The target was a polymerase beta nucleotidyltransferase domain-containing protein from Fusobacteriaceae, possibly just one domain of it: MKFGLKERELDEIKVLYYLFPEIDEIVIFGSRARGDYSRVSDIDIAIKGDVDKIMYKIRDYFEESSIIYTVDVVNYISISNQDFKENIDSEGVIING

Its site combined a largely charged helix, two loops and a strand. The starting binder was a 91-residue minibinder: SRKERVRAQIGIINTQISILERLAEQAKDPTLYDQAIIALKKARRYLQYALQAGSEELVERELAYARKHLAEVQKLLPQVAEQFAREAREQ

Co-folded model of the target and the binder:
């Protein structure tokens, strides 16, 4: 199981590319990208693209999905903390549609 | 203020998660603890989104989702308490 996620759960993340053409790139980061996640770890997702106005729609999508874990979605270009941004850049894994 | 109340609520949730995580480590079957932890994490996420929201309409939406997940926690807590008490008596 890549990232500790079922194939169906990965597919539900990939669906974002088809729902929101504003998305350029989806990046999984944090414990699931590093491989040190627990049974209840969040799914940490950074979204690249012109997505500021649609972030709430992306969050709504995950709330209505079958994914049981908490999905933390951030807008990559609006991150102001440089250490955080660098962690995403170094450990993040791009999810292809 | 509302933001202060939301931040205080997040603090309470953080404490609850920490307690439940320790209990889950010791439980024979951590399933109920994990379910409560996930619901608390979702509630915390929506409270955090409410602090960042750019409009009153979005704040109210995020708070509504947070309340939904906190209601799930309230549904789970009696079951968690019963399991903990039962397992403590058996130890």
């Amino acid at each position: 199981m890549k990232f500790g996620l079922k194939e169906r759960e990965l597919d539900e993340i990939k669906v974002l590319y088809y729902l929101f053409p504003e998305i350029d790139e989806i990046v999984i980061f944090g414990s699931r990208a590093r491989g040190d996640y627990s049974r209840v770890s969040d799914i940490d997702i950074a979204i690249k693209g012109d997505v500021d106005k649609i972030m709430y729609k992306i969050r709504d999508y995950f709330e209505e999905s079958s994914i049981i874990y908490t999905v933390d979605v951030v807008n990559y270009i609006s991150i102001s903390n440089q250490d955080f941004k660098e962690n995403i850049d170094s450990e993040g894994v791009i999810i292809n549609g | 203020s509302r933001k202060e109340r939301v931040r205080a609520q997040i603090g309470i949730i953080n404490t609850q998660i920490s307690i439940l995580e320790r209990l889950a480590e010791q439980a024979k079957d951590p399933t109920l603890y994990d379910q409560a932890i996930i619901a608390l994490k979702k509630a915390r996420r929506y409270l955090q989104y409410a602090l960042q929201a750019g409009s009153e309409e979005l704040v109210e939406r995020e708070l509504a989702y947070a309340r939904k997940h906190l209601a799930e926690v309230q549904k789970l807590l009696p079951q968690v308490a019963e399991q903990f008490a039962r397992e403590a008596r058996e130890q």

The binder's second helix lay along the target loops around Val40 and Thr70, while its third faced the target helix from Tyr56 to Glu64. No experiment stood behind the structures or binding outcomes below; all were computed predictions. Each design was made from, and compared with, the best so far, called the incumbent.

The first design changed aspartate 34 to arginine, isoleucine 37 to phenylalanine, lysine 41 to isoleucine and tyrosine 49 to aspartate, all in helix 2. On the target, the old residues had touched Arg39, Val40, Asp42 and Arg59. Predicted binding after these substitutions was far weaker, and no reliable pose emerged. Removing two salt bridges may have contributed, but no single change could be blamed.

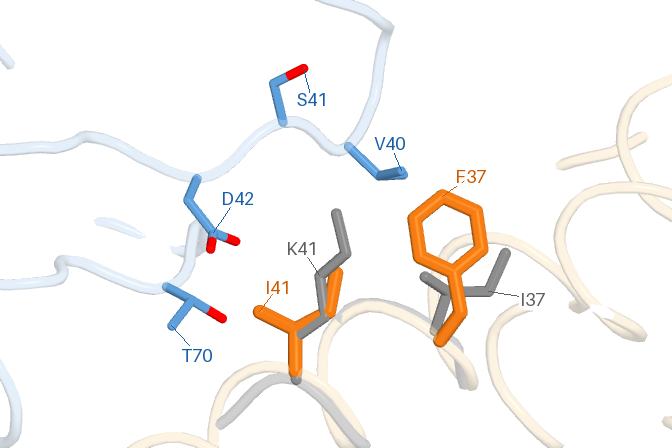
Lysine 41 to isoleucine and isoleucine 37 to phenylalanine, overlaid on the earlier pose, with old side chains gray, new ones orange and target Val40, Ser41, Asp42 and Thr70 blue. In every panel, a dashed line is a polar contact in that particular model; the description keeps to bonds found in a majority of the models.

Aspartate 34 to glutamate lengthened a side chain that formed a salt bridge with target Arg39 and rested against Val40. This binder underperformed the incumbent in modelled binding. Glu34 kept both partners, but binder Pro30 lost its contact with Arg39, suggesting that the extra carbon disturbed a close fit.

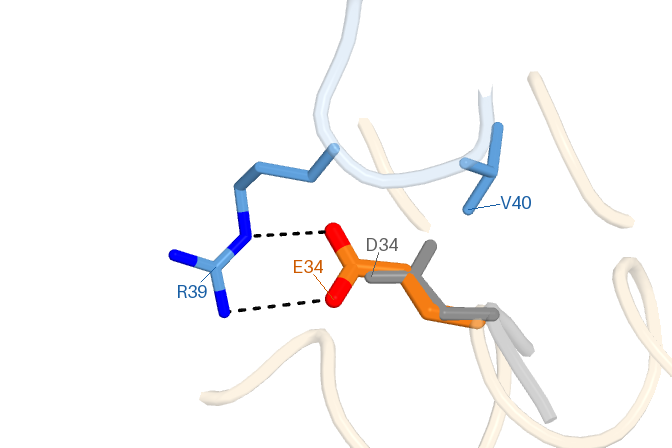
Aspartate 34 to glutamate, beside target Arg39 and Val40.

Glutamine 52 to glutamate added a charge at a helix 2 position with no stable target contact. Predicted binding was essentially preserved. Glu52 found no lasting partner either, which probably explained the indifference.

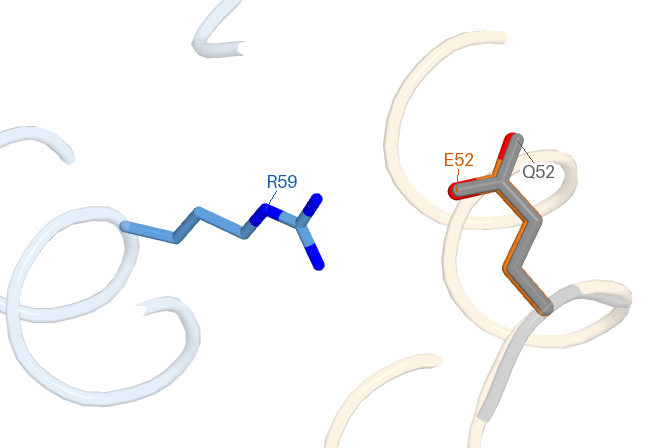
Glutamine 52 to glutamate, with target Arg59.

Lysine 41 to tyrosine replaced a residue that paired with target Asp42 and hydrogen-bonded to the backbone of Val40. The variant showed no real change in computed affinity. Tyr41 gave up both polar links and leaned on Val40, while binder Asp34 gained packing against target Arg39, perhaps in compensation.

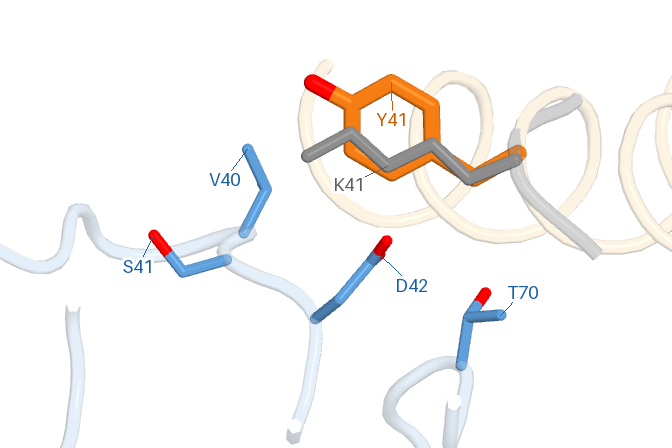
Lysine 41 to tyrosine, near target Val40, Asp42 and Thr70.

Lysine 42 to glutamate reversed a charge in helix 2. The lysine had hydrogen-bonded to the backbone of target Ile68 and, through its own backbone, to Thr70. Binding was predicted to be far weaker, and the binder could not be placed with confidence. Glutamate cannot donate a hydrogen bond to a backbone carbonyl, and the site's acidic residues may also have repelled it.

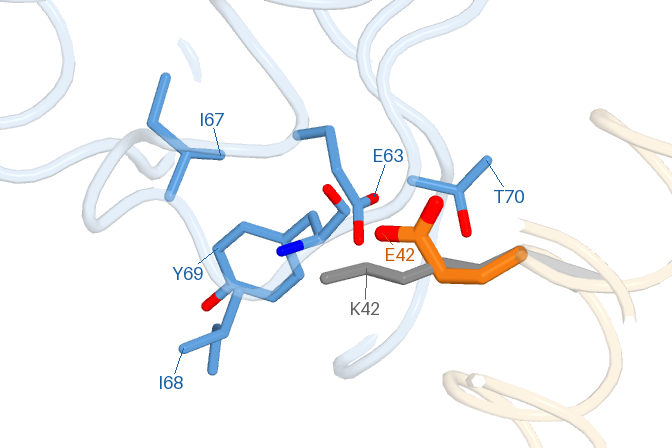
Lysine 42 to glutamate, with target Glu63, Ile68 and Thr70.

Tyrosine 49 to arginine removed a ring that lay against target Arg59. The resulting binder roughly matched the incumbent in predicted binding. Arg49 still lay along Arg59 despite their like charges, so the retained packing may have sufficed here.

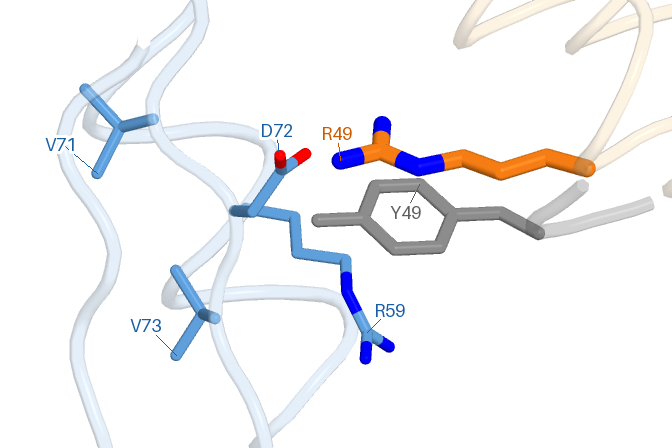
Tyrosine 49 to arginine, near target Arg59, Asp72 and Val73.

Tyrosine 46 to asparagine shortened a helix 2 residue that both pressed against target Glu63 and hydrogen-bonded to it. Modelled binding was greatly enhanced, and this design became the incumbent. Asn46 kept only the hydrogen bond, while binder Ile38 lost touch with target Ile68 and binder Lys68 lost its salt bridge to Glu63. The contacts alone did not explain the gain; possibly the smaller residue let the helix settle more comfortably.

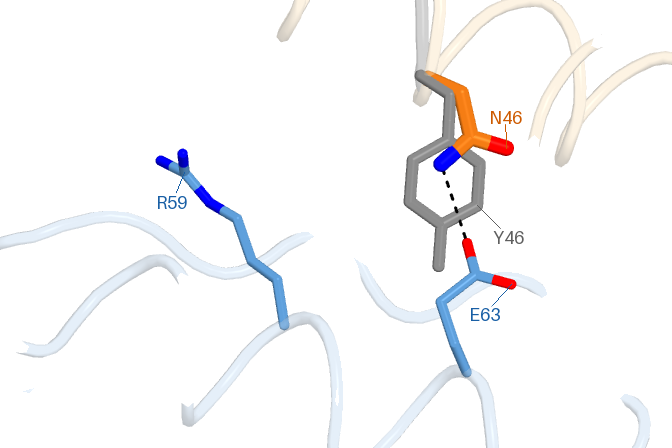
Tyrosine 46 to asparagine, with target Arg59 and Glu63.

Arginine 45 to asparagine was paired with phenylalanine 84 to tyrosine. Arg45, in helix 2, had touched target Thr70 and formed a salt bridge with Asp72, whereas Phe84, in helix 3, had no steady partner. Computed affinity hardly changed, and the pair was not kept. Asn45 stayed on Thr70 and bonded to the backbone of target Val71, apparently an even trade for the salt bridge.

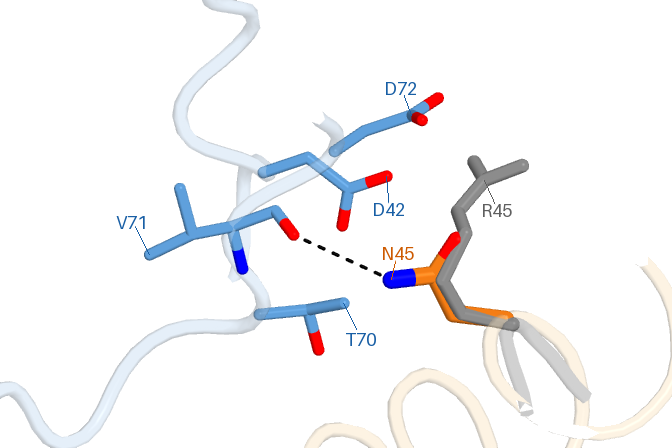
Arginine 45 to asparagine, beside target Thr70, Val71 and Asp72.

Arginine 45 to asparagine was then combined with glutamine 52 to glutamate and, in helix 3, glutamate 62 to asparagine and glutamine 74 to glutamate. Arg45 had the contacts just described, Glu62 grazed target Arg59, and neither glutamine held the target. Predicted binding was stronger, and all four substitutions were carried forward. Asn45 again reached the Val71 backbone, Glu52 now formed a salt bridge with Arg59, and the backbone of binder Ile38 bonded to target Thr70. Asn62 and Glu74 made no lasting contacts. Since the changes at 45 and 52 had each appeared in neutral designs, the benefit may have depended on the combination.

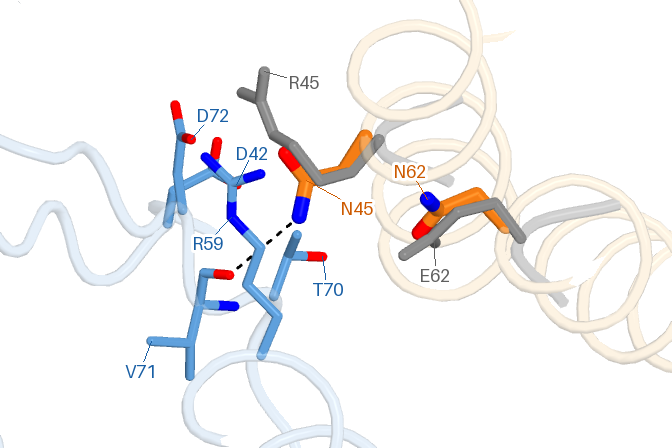
Arginine 45 to asparagine and glutamate 62 to asparagine, with target Arg59, Thr70, Val71 and Asp72.

Tyrosine 49 to lysine replaced a residue that by now hydrogen-bonded to the backbone of target Val73 as well as lying on Arg59. This binder fell far short of the incumbent in modelled binding. Lys49 paired with target Asp72 but sat near the positive Arg59, and binder Ile38, Lys41 and Asn45 lost links to target Thr70 or Val71. Arginine had been tolerated earlier, so charge alone was an unlikely cause. More plausibly, the tyrosine had become part of a hydrogen-bond network along the target strand.

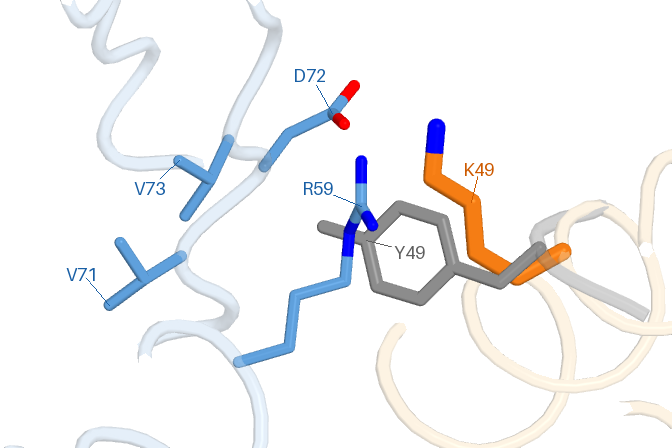
Tyrosine 49 to lysine, near target Arg59, Asp72 and Val73.

Another design changed isoleucine 38 to valine, asparagine 45 to histidine, asparagine 46 to arginine and tyrosine 49 to glutamate. These helix 2 residues had engaged target Val40, Arg59, Glu63 and much of the stretch from Tyr69 to Val73. Expected binding was greatly diminished. His45 bonded to target Asp72, Arg46 paired with Asp60 and Glu63, and Glu49 paired with Arg59, but Val38 kept only Val40 and several backbone hydrogen bonds vanished. The new salt bridges seemingly could not replace that fit, though no substitution was isolated.

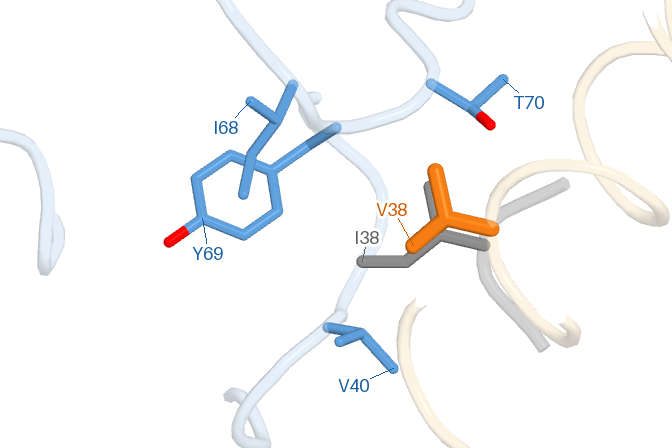
Isoleucine 38 to valine, with target Val40, Tyr69 and Thr70.

Glutamate 21 to leucine, in helix 1, came with arginine 89 to alanine, in helix 3. Neither old residue had a stable target contact. The variant gained predicted affinity and became the incumbent. Leu21 only brushed target Val40, and Ala89 had no steady partner, so the contacts neither explained the gain nor showed which substitution produced it.

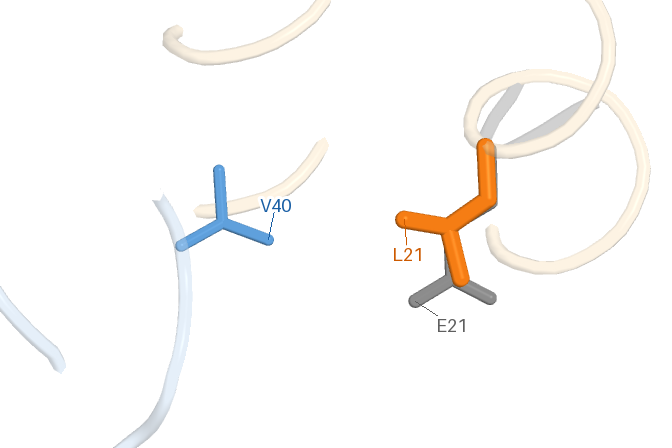
Glutamate 21 to leucine, with target Val40.

Isoleucine 37 to phenylalanine enlarged a side chain resting on target Val40. Binding afterwards was predicted to be far weaker. Phe37 still met Val40, but binder Ile38 lost its hold on target Tyr69 and Thr70, and binder Lys41 lost its bond to the Val40 backbone. The ring probably wedged the helix away from the loops.

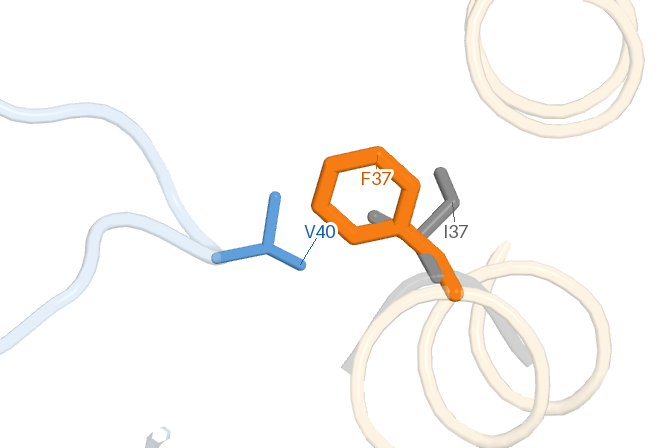
Isoleucine 37 to phenylalanine, beside target Val40.

Isoleucine 38 to leucine reshaped a residue that touched target Val40 and Tyr69 and bonded through its backbone to Thr70. This binder was about level with the incumbent in computed binding and was not adopted. Leu38 contacted target Val40, Ile68 and Tyr69, although the Thr70 bond and the bond from binder Asn45 to target Val71 disappeared. Broader hydrophobic packing may have offset those losses.

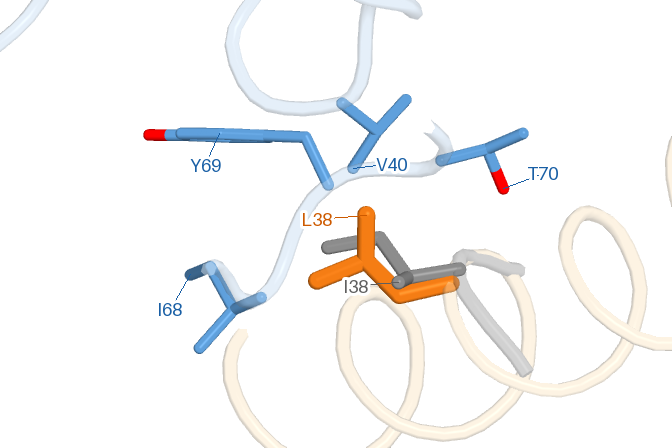
Isoleucine 38 to leucine, among target Val40, Ile68, Tyr69 and Thr70.

Isoleucine 38 to leucine was next joined by lysine 41 to tyrosine. Alongside the loop contacts of Ile38, Lys41 had engaged target Val40, Asp42 and Thr70. Modelled binding was diminished. Leu38 packed as before, Tyr41 touched only Val40, and binder Asn45 again lost its bond to target Val71. Each substitution had been tolerated alone, the tyrosine in the starting binder, so together they may have removed too many polar anchors.

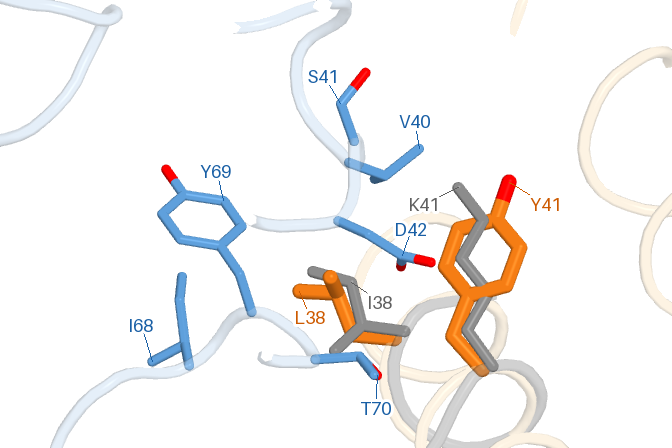
Isoleucine 38 to leucine and lysine 41 to tyrosine, with target Val40, Asp42, Ile68, Tyr69 and Thr70.

Aspartate 34 to alanine removed the carboxylate from the residue that paired with target Arg39 and touched Val40. The variant showed a large loss in predicted affinity, with no dependable pose. Taken with the milder setback from glutamate, this suggested that the charge was essential and the shorter reach preferable.

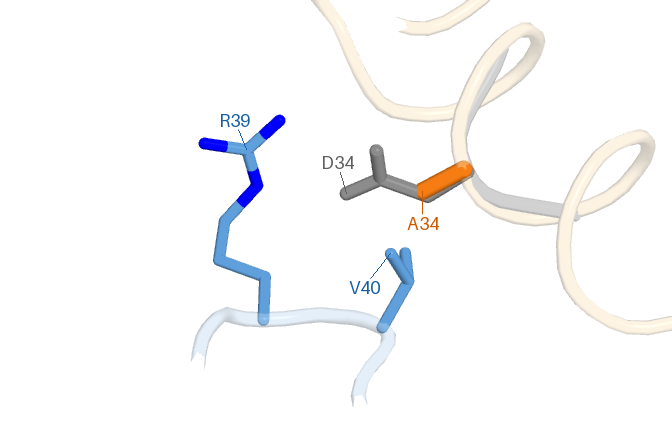
Aspartate 34 to alanine, overlaid on the earlier pose, with target Arg39 and Val40.

Isoleucine 38 to threonine put a smaller, polar residue where the binder had met target Val40, Tyr69 and Thr70. Computed binding was weaker. Thr38 retained only Tyr69. As leucine had been tolerated, the position seemed to need a hydrophobic side chain large enough to span both loops.

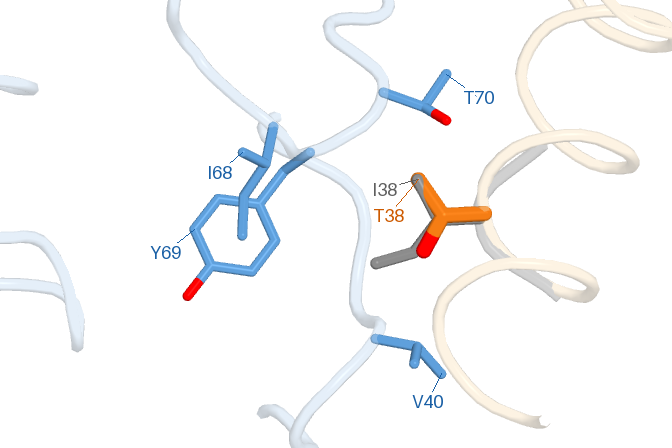
Isoleucine 38 to threonine, near target Val40, Tyr69 and Thr70.

Alanine 39 to serine, asparagine 45 to arginine, arginine 61 to lysine and alanine 89 to arginine were made together. Neither alanine had a steady partner; Asn45 had engaged target Thr70 and Val71, and Arg61, in helix 3, target Tyr56 and Asp60. This binder underperformed the incumbent in predicted binding. Arg45 regained its salt bridge to target Asp72, and Lys61 kept Asp60 but left Tyr56. Binder Ile38 and Tyr49 lost their hydrogen bonds to target Thr70 and Val73, a plausible cost that could not be assigned to one substitution.

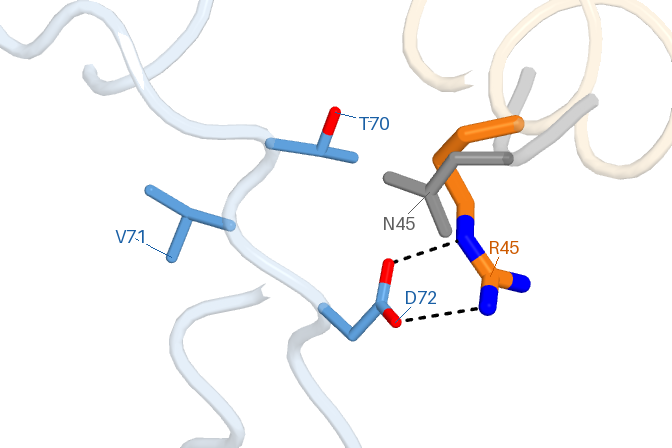
Asparagine 45 to arginine, beside target Thr70, Val71 and Asp72.

Glutamine 9 to glutamate, in helix 1, and tyrosine 33 to phenylalanine, in helix 2, altered residues with no stable target contact. Modelled binding was about the same, and the incumbent stayed. Neither new residue engaged the target, which was probably why.

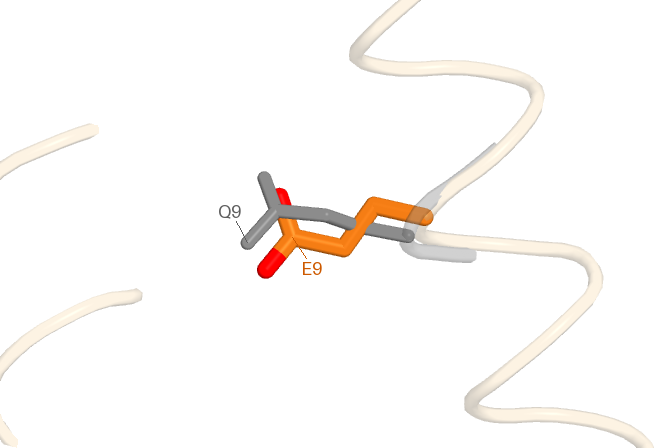
Glutamine 9 to glutamate, with no target residue close enough to draw.

The best design overall carried glutamate 21 to leucine, arginine 45 to asparagine, tyrosine 46 to asparagine, glutamine 52 to glutamate, glutamate 62 to asparagine, glutamine 74 to glutamate and arginine 89 to alanine. It was predicted to bind far better than the starting binder, with a confidently modelled interface. Its sequence was: SRKERVRAQIGIINTQISILLRLAEQAKDPTLYDQAIIALKKARNNLQYALEAGSEELVERNLAYARKHLAEVEKLLPQVAEQFAREAAEQ

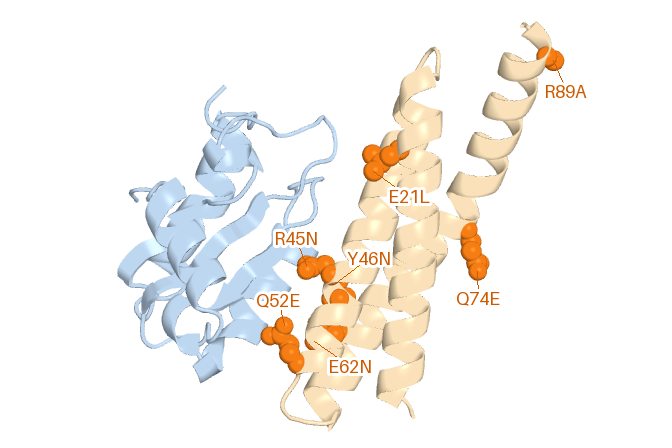
The final complex, with the target pale blue, the binder pale orange and side chains that differ from the start as orange spheres.

The predictions favored a binder whose second helix fitted closely along the target's loops and strand. At the loops, that meant aspartate at 34 for target Arg39, isoleucine at 37 for Val40, and isoleucine or leucine at 38 to span Val40 and Tyr69. Lysine at 42 held the target backbone, while lysine at 41 was more negotiable. Further along, the favored set was a small hydrogen-bonding asparagine at 46 for target Glu63, with asparagine at 45 and tyrosine at 49 bonding to the strand backbone and glutamate at 52 pairing with target Arg59, although 45 and 52 were part of a gain only within a larger combination. From helix 3, binder Leu58, Arg61, Tyr65 and His69 covered target Tyr56, Asp60, Glu63 and Glu64, but were little explored.

The predictions disfavored removing or lengthening the acid at 34, an aromatic ring at 37, a small polar residue at 38, an acid at 42 and lysine at 49. Designs that gained salt bridges while giving up hydrogen bonds along the target's Thr70 to Val73 stretch were generally predicted to bind less well.